# Mutations at a nanobody interface with bacterial ribosomal protein uS8

The nanobody covered a surface of the bacterial small ribosomal subunit protein uS8 formed mainly by loops, with adjoining strands and part of a helix. This surface combined exposed hydrophobic side chains, a glycine-rich loop and acidic residues. All structures and binding effects described here were calculated, and only experiments could confirm them.

Target sequence: MAVHDTIGDFLTIIRNASAARKEKTVTQHSKMRLALLAILKDEGYIADYAEGQNDKGFKTLEITFKYVGSTPAITGIERHSTPGRRLYYGVREIPRVLGGLGVAILTTSKGVMRAREARENGIGGELVCKVW

Starting nanobody: DVQLVESGGGLVQAGGSLRLSCAASGFTVSKYIMYWGRQAPGKGREWVSGIGGVIGRIAYASSVKGRFTISRDNAKNTLYLQMNNLKPEDTALYYCARVEVLSGSYLIAYWGQGTQVTVSS

Folding the sequences together gives this model.
Amino acid sequence: MAVHDTIGDFLTIIRNASAARKEKTVTQHSKMRLALLAILKDEGYIADYAEGQNDKGFKTLEITFKYVGSTPAITGIERHSTPGRRLYYGVREIPRVLGGLGVAILTTSKGVMRAREARENGIGGELVCKVW
Amino acid sequence: DVQLVESGGGLVQAGGSLRLSCAASGFTVSKYIMYWGRQAPGKGREWVSGIGGVIGRIAYASSVKGRFTISRDNAKNTLYLQMNNLKPEDTALYYCARVEVLSGSYLIAYWGQGTQVTVSS
């Protein structure tokens, strides 16, 4: 383990909690994590999220997971760009996740957004993760 | 064992309609990403439409958007493709598939034998 990857840790928390059928989990807060949760909620992959604070005063994010019956709404979520290897795409090179069935999330000069939004705005960015 | 059996193909005049069915056994359709593909003679396989996961996201290839509708009936464990305003270029062997995703990439793990659709001018 050569390089710290806080987004990779975050996605692993989400993946494991969803697979274990947890109703909620609480994680550390960051602007990146908040932005990712907003997209996940809007796309229907989680039920809700909330900002909070723990007993020591550190900011937190609470994630409420979404299930249909016993099956998680998140089939998979993967980190693609890491601190040691960054994946930048021009607007024409932005990959589609499963033909549009999933969502790719980018960081761009105009913020964190869906790949669809980046293409509509004619901008490229770094691929952060894919969800489906 | 996983099985996918397509039906509903046939010969149809241009402008006509067909409804394809894909009966699945050995797994629950609503838990997986499913899609319809097609293969015209002498050409590679082409993705047509997909429906994914329990939240049911839907996508279409640009060549069929507005003419084809994918759906599923979870009680019957069956995937459908309603094809309207058919064109000669829609002639192909149509097949359904269950998609496995590994590291964010498609892997087609299971597909059926296919059903032939032939559109005459």
């Amino acid at each position: 383990m050569a390089v710290h990857d806080t987004i990779g840790d975050f996605l692993t928390i989400i993946r494991n909690a969803s697979a274990a059928r947890k109703e909620k989990t609480v994680t550390q807060h960051s602007k990146m994590r908040l932005a990712l949760l907003a997209i996940l909620k809007d796309e229907g992959y989680i039920a809700d999220y909330a900002e909070g604070q723990n007993d020591k005063g550190f900011k937190t994010l609470e994630i409420t997971f979404k299930y249909v019956g016993s099956t998680p709404a998140i089939t998979g979520i993967e980190r693609h760009s890491t601190p040691g290897r960054r994946l930048y795409y021009g607007v024409r090179e932005i990959p589609r996740v499963l033909g549009g069935l999933g969502v790719a999330i980018l960081t761009t000069s105009k913020g964190v957004m869906r790949a669809r939004e980046a293409r509509e705005n004619g901008i490229g960015g770094e691929l952060v993760c894919k969800v489906w | 064992d996983v099985q996918l059996v397509e039906s509903g193909g046939g010969l149809v005049q241009a402008g006509g309609s067909l409804r394809l069915s894909c009966a699945a056994s050995g797994f629950t359709v609503s838990k997986y990403i499913m899609y319809w593909g097609r293969q015209a003679p002498g050409k590679g396989r082409e993705w047509v439409s997909g429906i994914g996961g329990v939240i049911g996201r839907i996508a279409y290839a640009s060549s069929v958007k507005g003419r084809f509708t994918i759906s599923r009936d979870n009680a019957k464990n069956t995937l459908y493709l309603q094809m309207n305003n058919l064109k000669p270029e829609d002639t192909a062997l149509y097949y359904c598939a269950r998609v496995e995703v590994l590291s964010g990439s498609y892997l087609i793990a299971y597909w059926g034998q296919g059903t032939q659709v032939t559109v005459s001018s």

Numbering was sequential along each chain and followed no antibody scheme. Each design was built on, and compared with, the best so far, termed the incumbent.

## CDR3 and CDR2 at the target's loops and strands

The first design carried Y106D in CDR3, replacing a tyrosine that lay against target L98 and hydrogen-bonded to its backbone. Predicted binding was essentially unchanged, and the starting nanobody remained the incumbent. The aspartate made no stable contact, and binder V101 lost target L98 and W132. Binder I33 and L102, respectively, picked up those residues, which may have compensated.

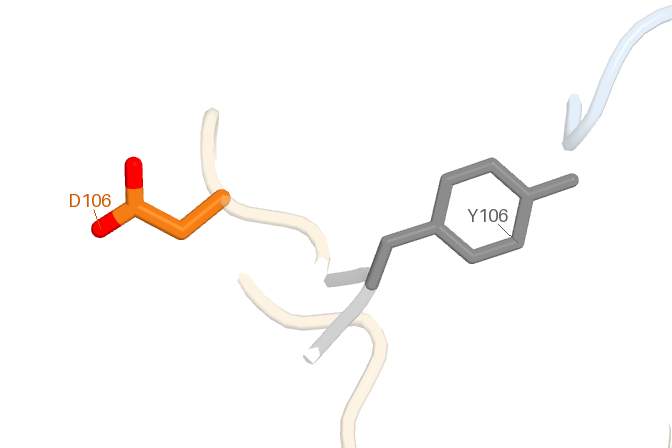
Y106D, with the old binder overlaid on the new pose and no target residue near enough to draw; close-ups show old side chains in gray, new ones in orange and target residues in blue. In every panel, a dashed line is a polar contact in that particular model; the discussion ignores those that don't recur across predictions.

R57V replaced a CDR2 arginine that formed a salt bridge with target E43, rested against Y45 and L101, and hydrogen-bonded to the L101 backbone, although it lay near the like-charged target R116. The modelled interaction got weaker. The binder could not be placed reliably, plausibly because a short, nonpolar valine could supply neither the salt bridge nor the hydrogen bond.

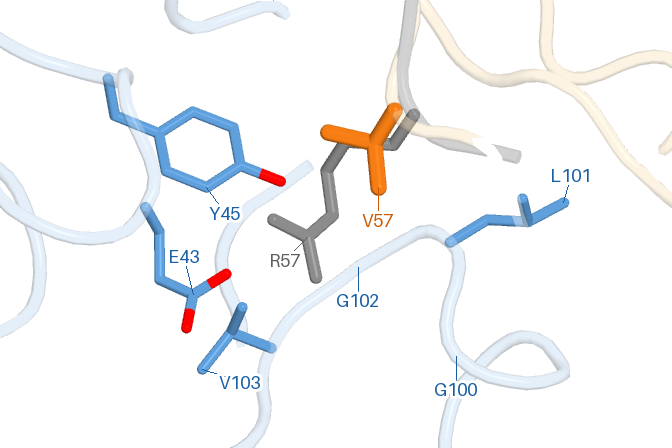
R57V with target E43, Y45 and the segment from G100 to V103.

A59L in CDR2 was combined with G104D in CDR3. The alanine had sat against target G100 and L101, while the glycine had grazed target E78, K130 and W132. This design ranked lower and had no well-defined binding mode. Leucine may have crowded the loop, or aspartate may have been repelled by E78, but neither mutation was tested alone.

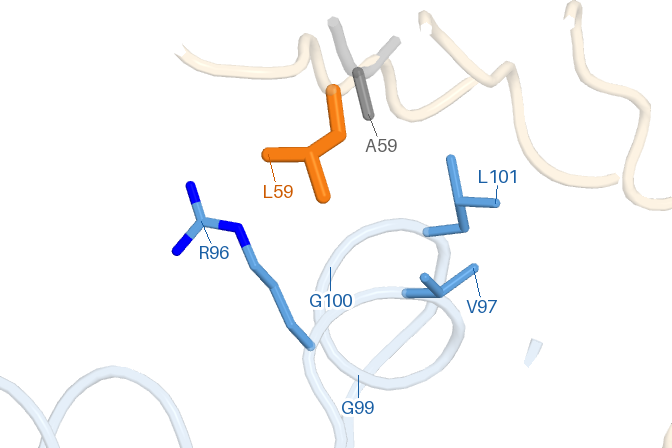
A59L with target R96, V97, G99, G100 and L101.

S103K changed a CDR3 serine whose backbone hydrogen-bonded to target E78. The design ranked level with the incumbent. Lysine only brushed target E78, H80 and W132, forming no salt bridge despite the nearby acid.

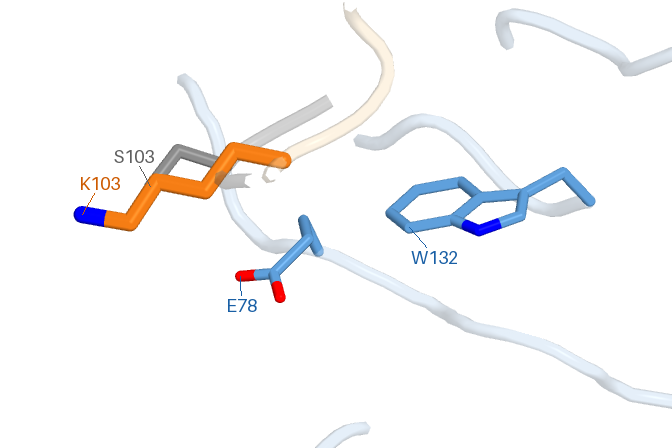
S103K with target E78 and W132.

R57D put an acid in place of the arginine that engaged target E43, Y45 and L101. Predicted binding was weaker, and the binder's position was uncertain. Loss of the arginine's contacts was a likely cause, as with valine, and repulsion from E43 may have contributed.

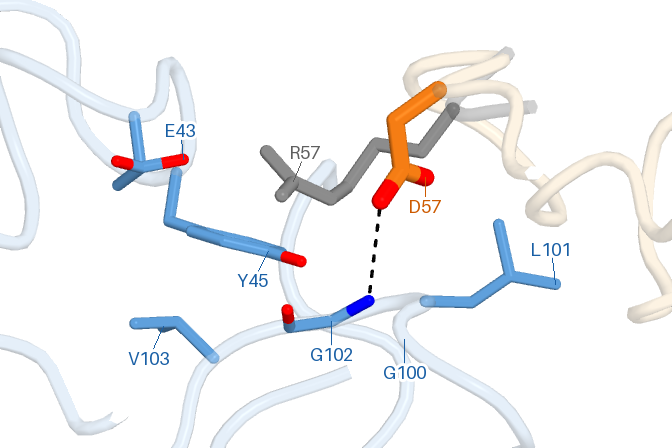
R57D with target E43, Y45, L101 and neighbouring residues.

R57E and S103D together replaced that same arginine and the serine whose backbone bonded to target E78. The modelled interaction became much weaker, and no dependable pose emerged. Each mutation introduced negative charge near a target glutamate, suggesting repulsion, although their contributions could not be separated.

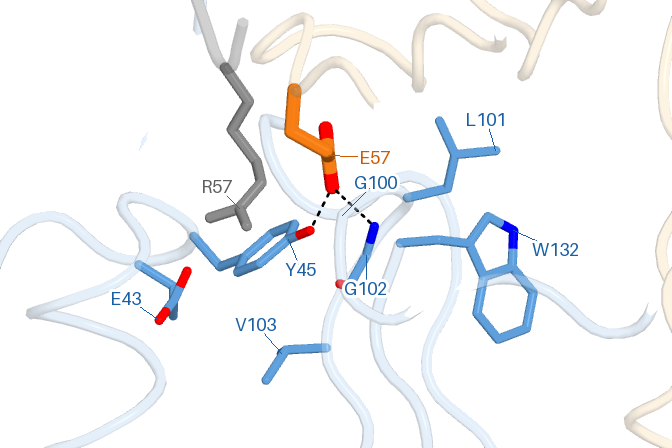
R57E with target residues including E43, Y45, L101 and W132.

## The CDRs around target L98, E78 and T71

I33L altered a CDR1 residue in marginal contact with target L98 and L101. Predicted binding stayed about the same. Leucine settled against L98, suggesting that either hydrophobic isomer suited this position.

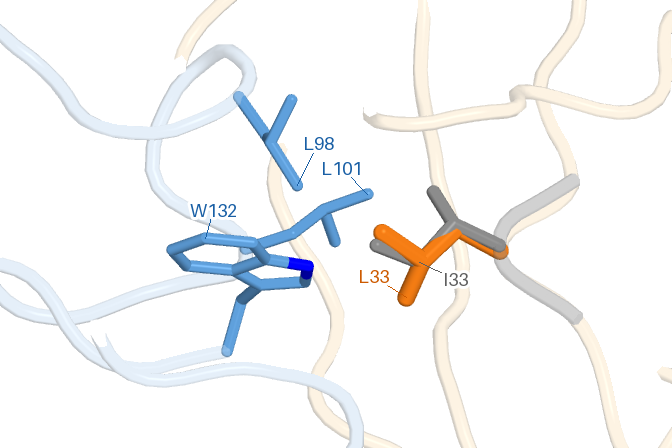
I33L with target L98, L101 and W132.

S103T added a methyl group to the serine whose backbone bonded to target E78. The ranking hardly moved. Threonine kept no persistent contact, and binder V101 lost target L98. As with lysine here, the hydrogen bond appeared dispensable.

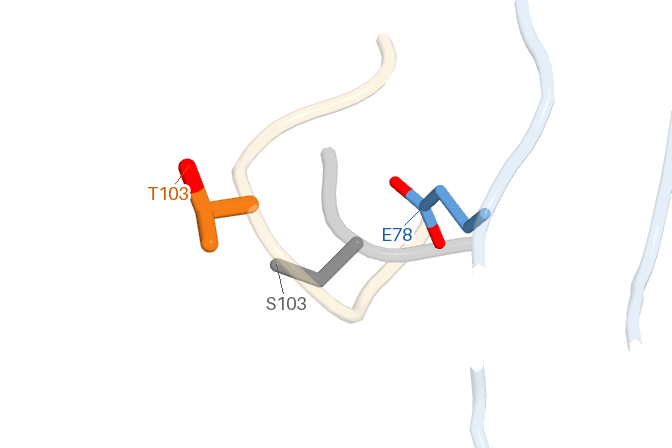
S103T with target E78.

G53Y placed an aromatic ring at a CDR2 glycine that had no stable target contact. The modelled interaction was comparable to the incumbent's. The tyrosine met target T71, binder V54 gained target A73, and binder Y106 gained target W132, while binder V101 lost target L98. The added contacts did not explain the neutral result.

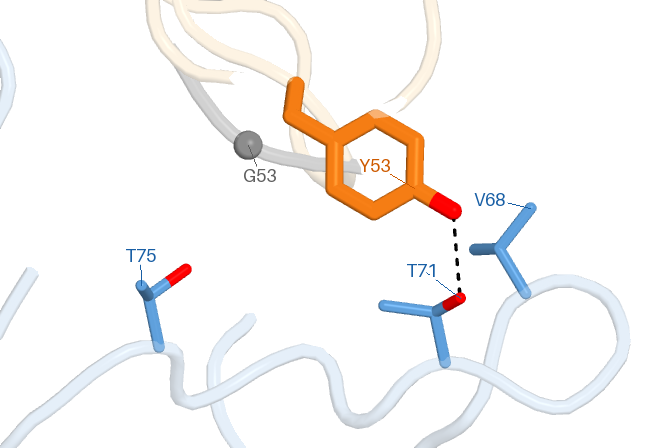
G53Y with target V68, T71 and T75.

K31A and Y106L replaced a CDR1 lysine that skimmed target T71 and the tyrosine that lay against and hydrogen-bonded to target L98. Predicted binding held steady, so the starting nanobody was still the incumbent. Alanine likewise skimmed T71, leucine retained the L98 packing without the hydrogen bond, and binder I55 gained target G44. The tyrosine hydroxyl therefore seemed to matter little.

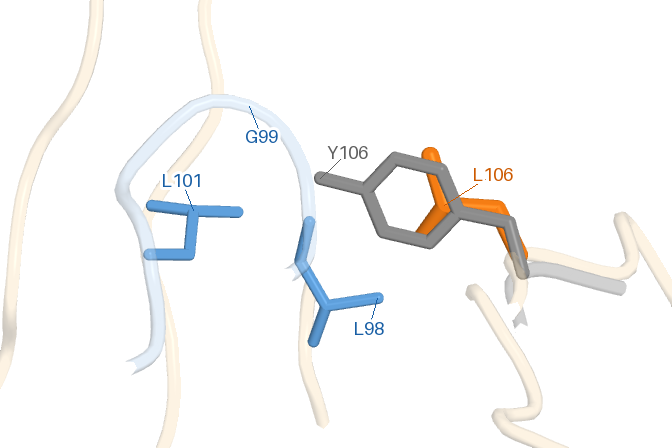
Y106L with target L98, G99 and L101.

## CDR2 facing target Y45, A73 and L101

G52H introduced a side chain at a CDR2 glycine that only grazed target L101. The design ranked far higher and became the incumbent. Histidine made light contacts with target Y45, A73, T75, L101 and W132, and the pose shifted. Binder I33 now lay against target T75 and L98, and binder framework residue W47 against target L101, while binder V101 lost target L98. The ring may have filled a gap and reseated the nanobody, with much of the benefit arising through its neighbours.

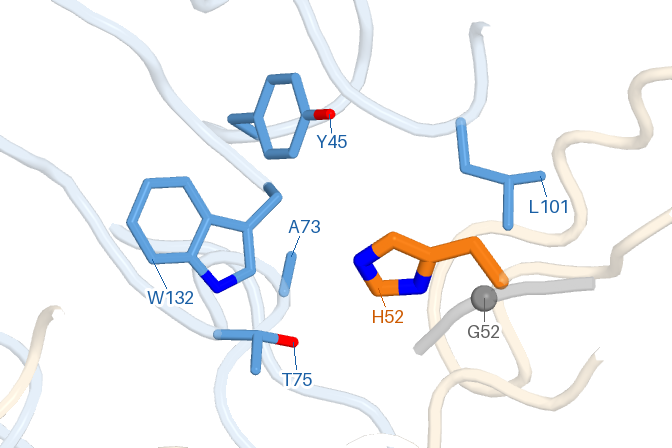
G52H with target Y45, A73, T75, L101 and W132.

I55L and Y106G were added to the G52H design. The CDR2 isoleucine had rested on target Y45 and A73, whereas the CDR3 tyrosine no longer had a stable contact in this pose. Predicted binding was stronger, and both mutations were carried forward. Leucine kept the same partners, glycine made no lasting contact, and binder V101 lost a contact with target T75. A better leucine fit or a more flexible CDR3 was possible, but the contacts did not account for the gain, and neither mutation could be credited alone.

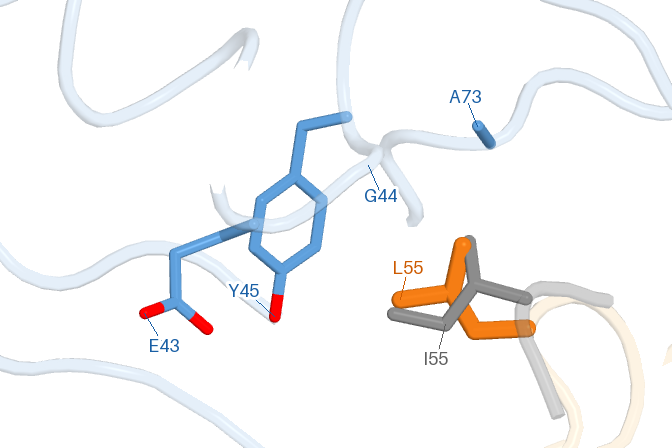
I55L with target E43, G44, Y45 and A73.

## Flanking positions in CDR3 and CDR2

V99L enlarged a CDR3 valine with no consistent target contact. The modelled interaction was little changed, and the incumbent was retained. Leucine just reached target L98 and W132, and binder W47 gained L98, additions that were perhaps too minor to matter.

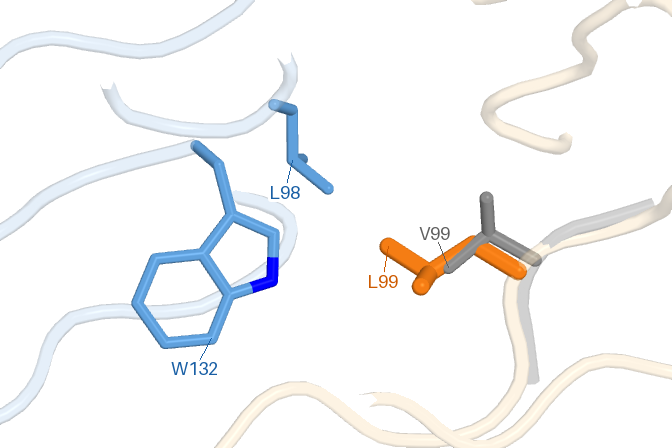
V99L with target L98 and W132.

S105T modified a CDR3 serine that also lacked a stable partner on the target. This design ranked alongside the incumbent and was not adopted. Threonine was equally unengaged, consistent with a conservative change outside the contact surface.

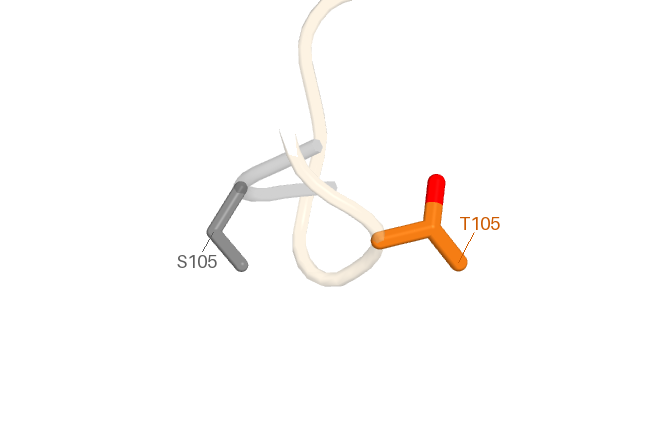
S105T, with the old binder overlaid on the new pose and no target residue near enough to draw.

G50E and L55Y changed two CDR2 residues, a glycine that brushed target L101 and the leucine lying against target Y45 and A73. Predicted binding was far weaker, and the complex could not be modelled with confidence. Glutamate may have buried a charge beside L101, or tyrosine may have been too large for its site, but the pairing left the cause unresolved.

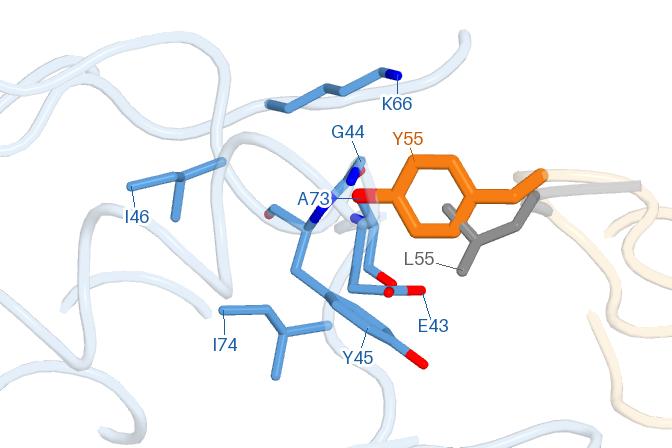
L55Y, with the variant overlaid on the earlier design's pose, beside target residues including E43, Y45, K66 and A73.

## The complete interface

The best design carried G52H, I55L and Y106G. It ranked far higher than the starting nanobody, and its interface was predicted with moderate confidence.

Final nanobody: DVQLVESGGGLVQAGGSLRLSCAASGFTVSKYIMYWGRQAPGKGREWVSGIHGVLGRIAYASSVKGRFTISRDNAKNTLYLQMNNLKPEDTALYYCARVEVLSGSGLIAYWGQGTQVTVSS

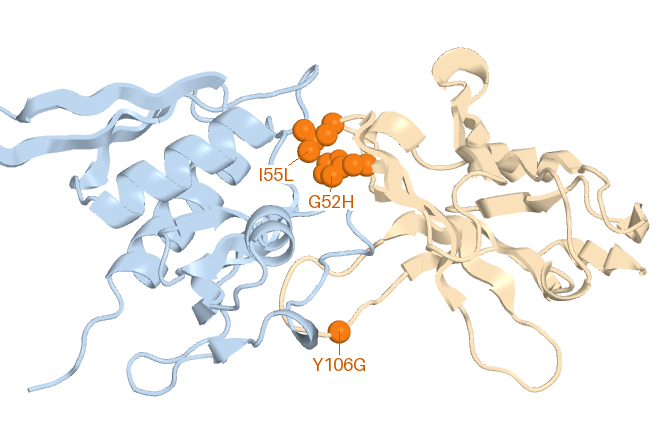
The whole final complex, with the target in pale blue, the binder in pale orange and side chains that differ from the start as orange spheres.

The predictions favored a largely hydrophobic interface with a polar anchor at binder R57. In the final model, this arginine formed a salt bridge with target E43 and hydrogen bonds to target Y45 and the backbones of E43 and L101. Around it, binder I33 covered target T75, L98 and W132; binder W47 and A59 lay along target G99 to L101; binder V54 met target V68 and T71; and binder L55 met target Y45 and A73. Histidine at binder position 52 was strongly preferred to glycine. CDR3 contributed a backbone hydrogen bond from G104 to target E78 and tolerated substitutions at positions 99, 103, 105 and 106.

The predictions thus favored keeping R57 and H52 in the binder, with aliphatic side chains at 33 and 55 and, tentatively, small residues at 50 and 59. They disfavored valine or an acid at 57. On the less certain evidence of paired mutations, they also argued against acids near target E78 or L101, an aromatic ring at binder position 55 and added bulk at 59.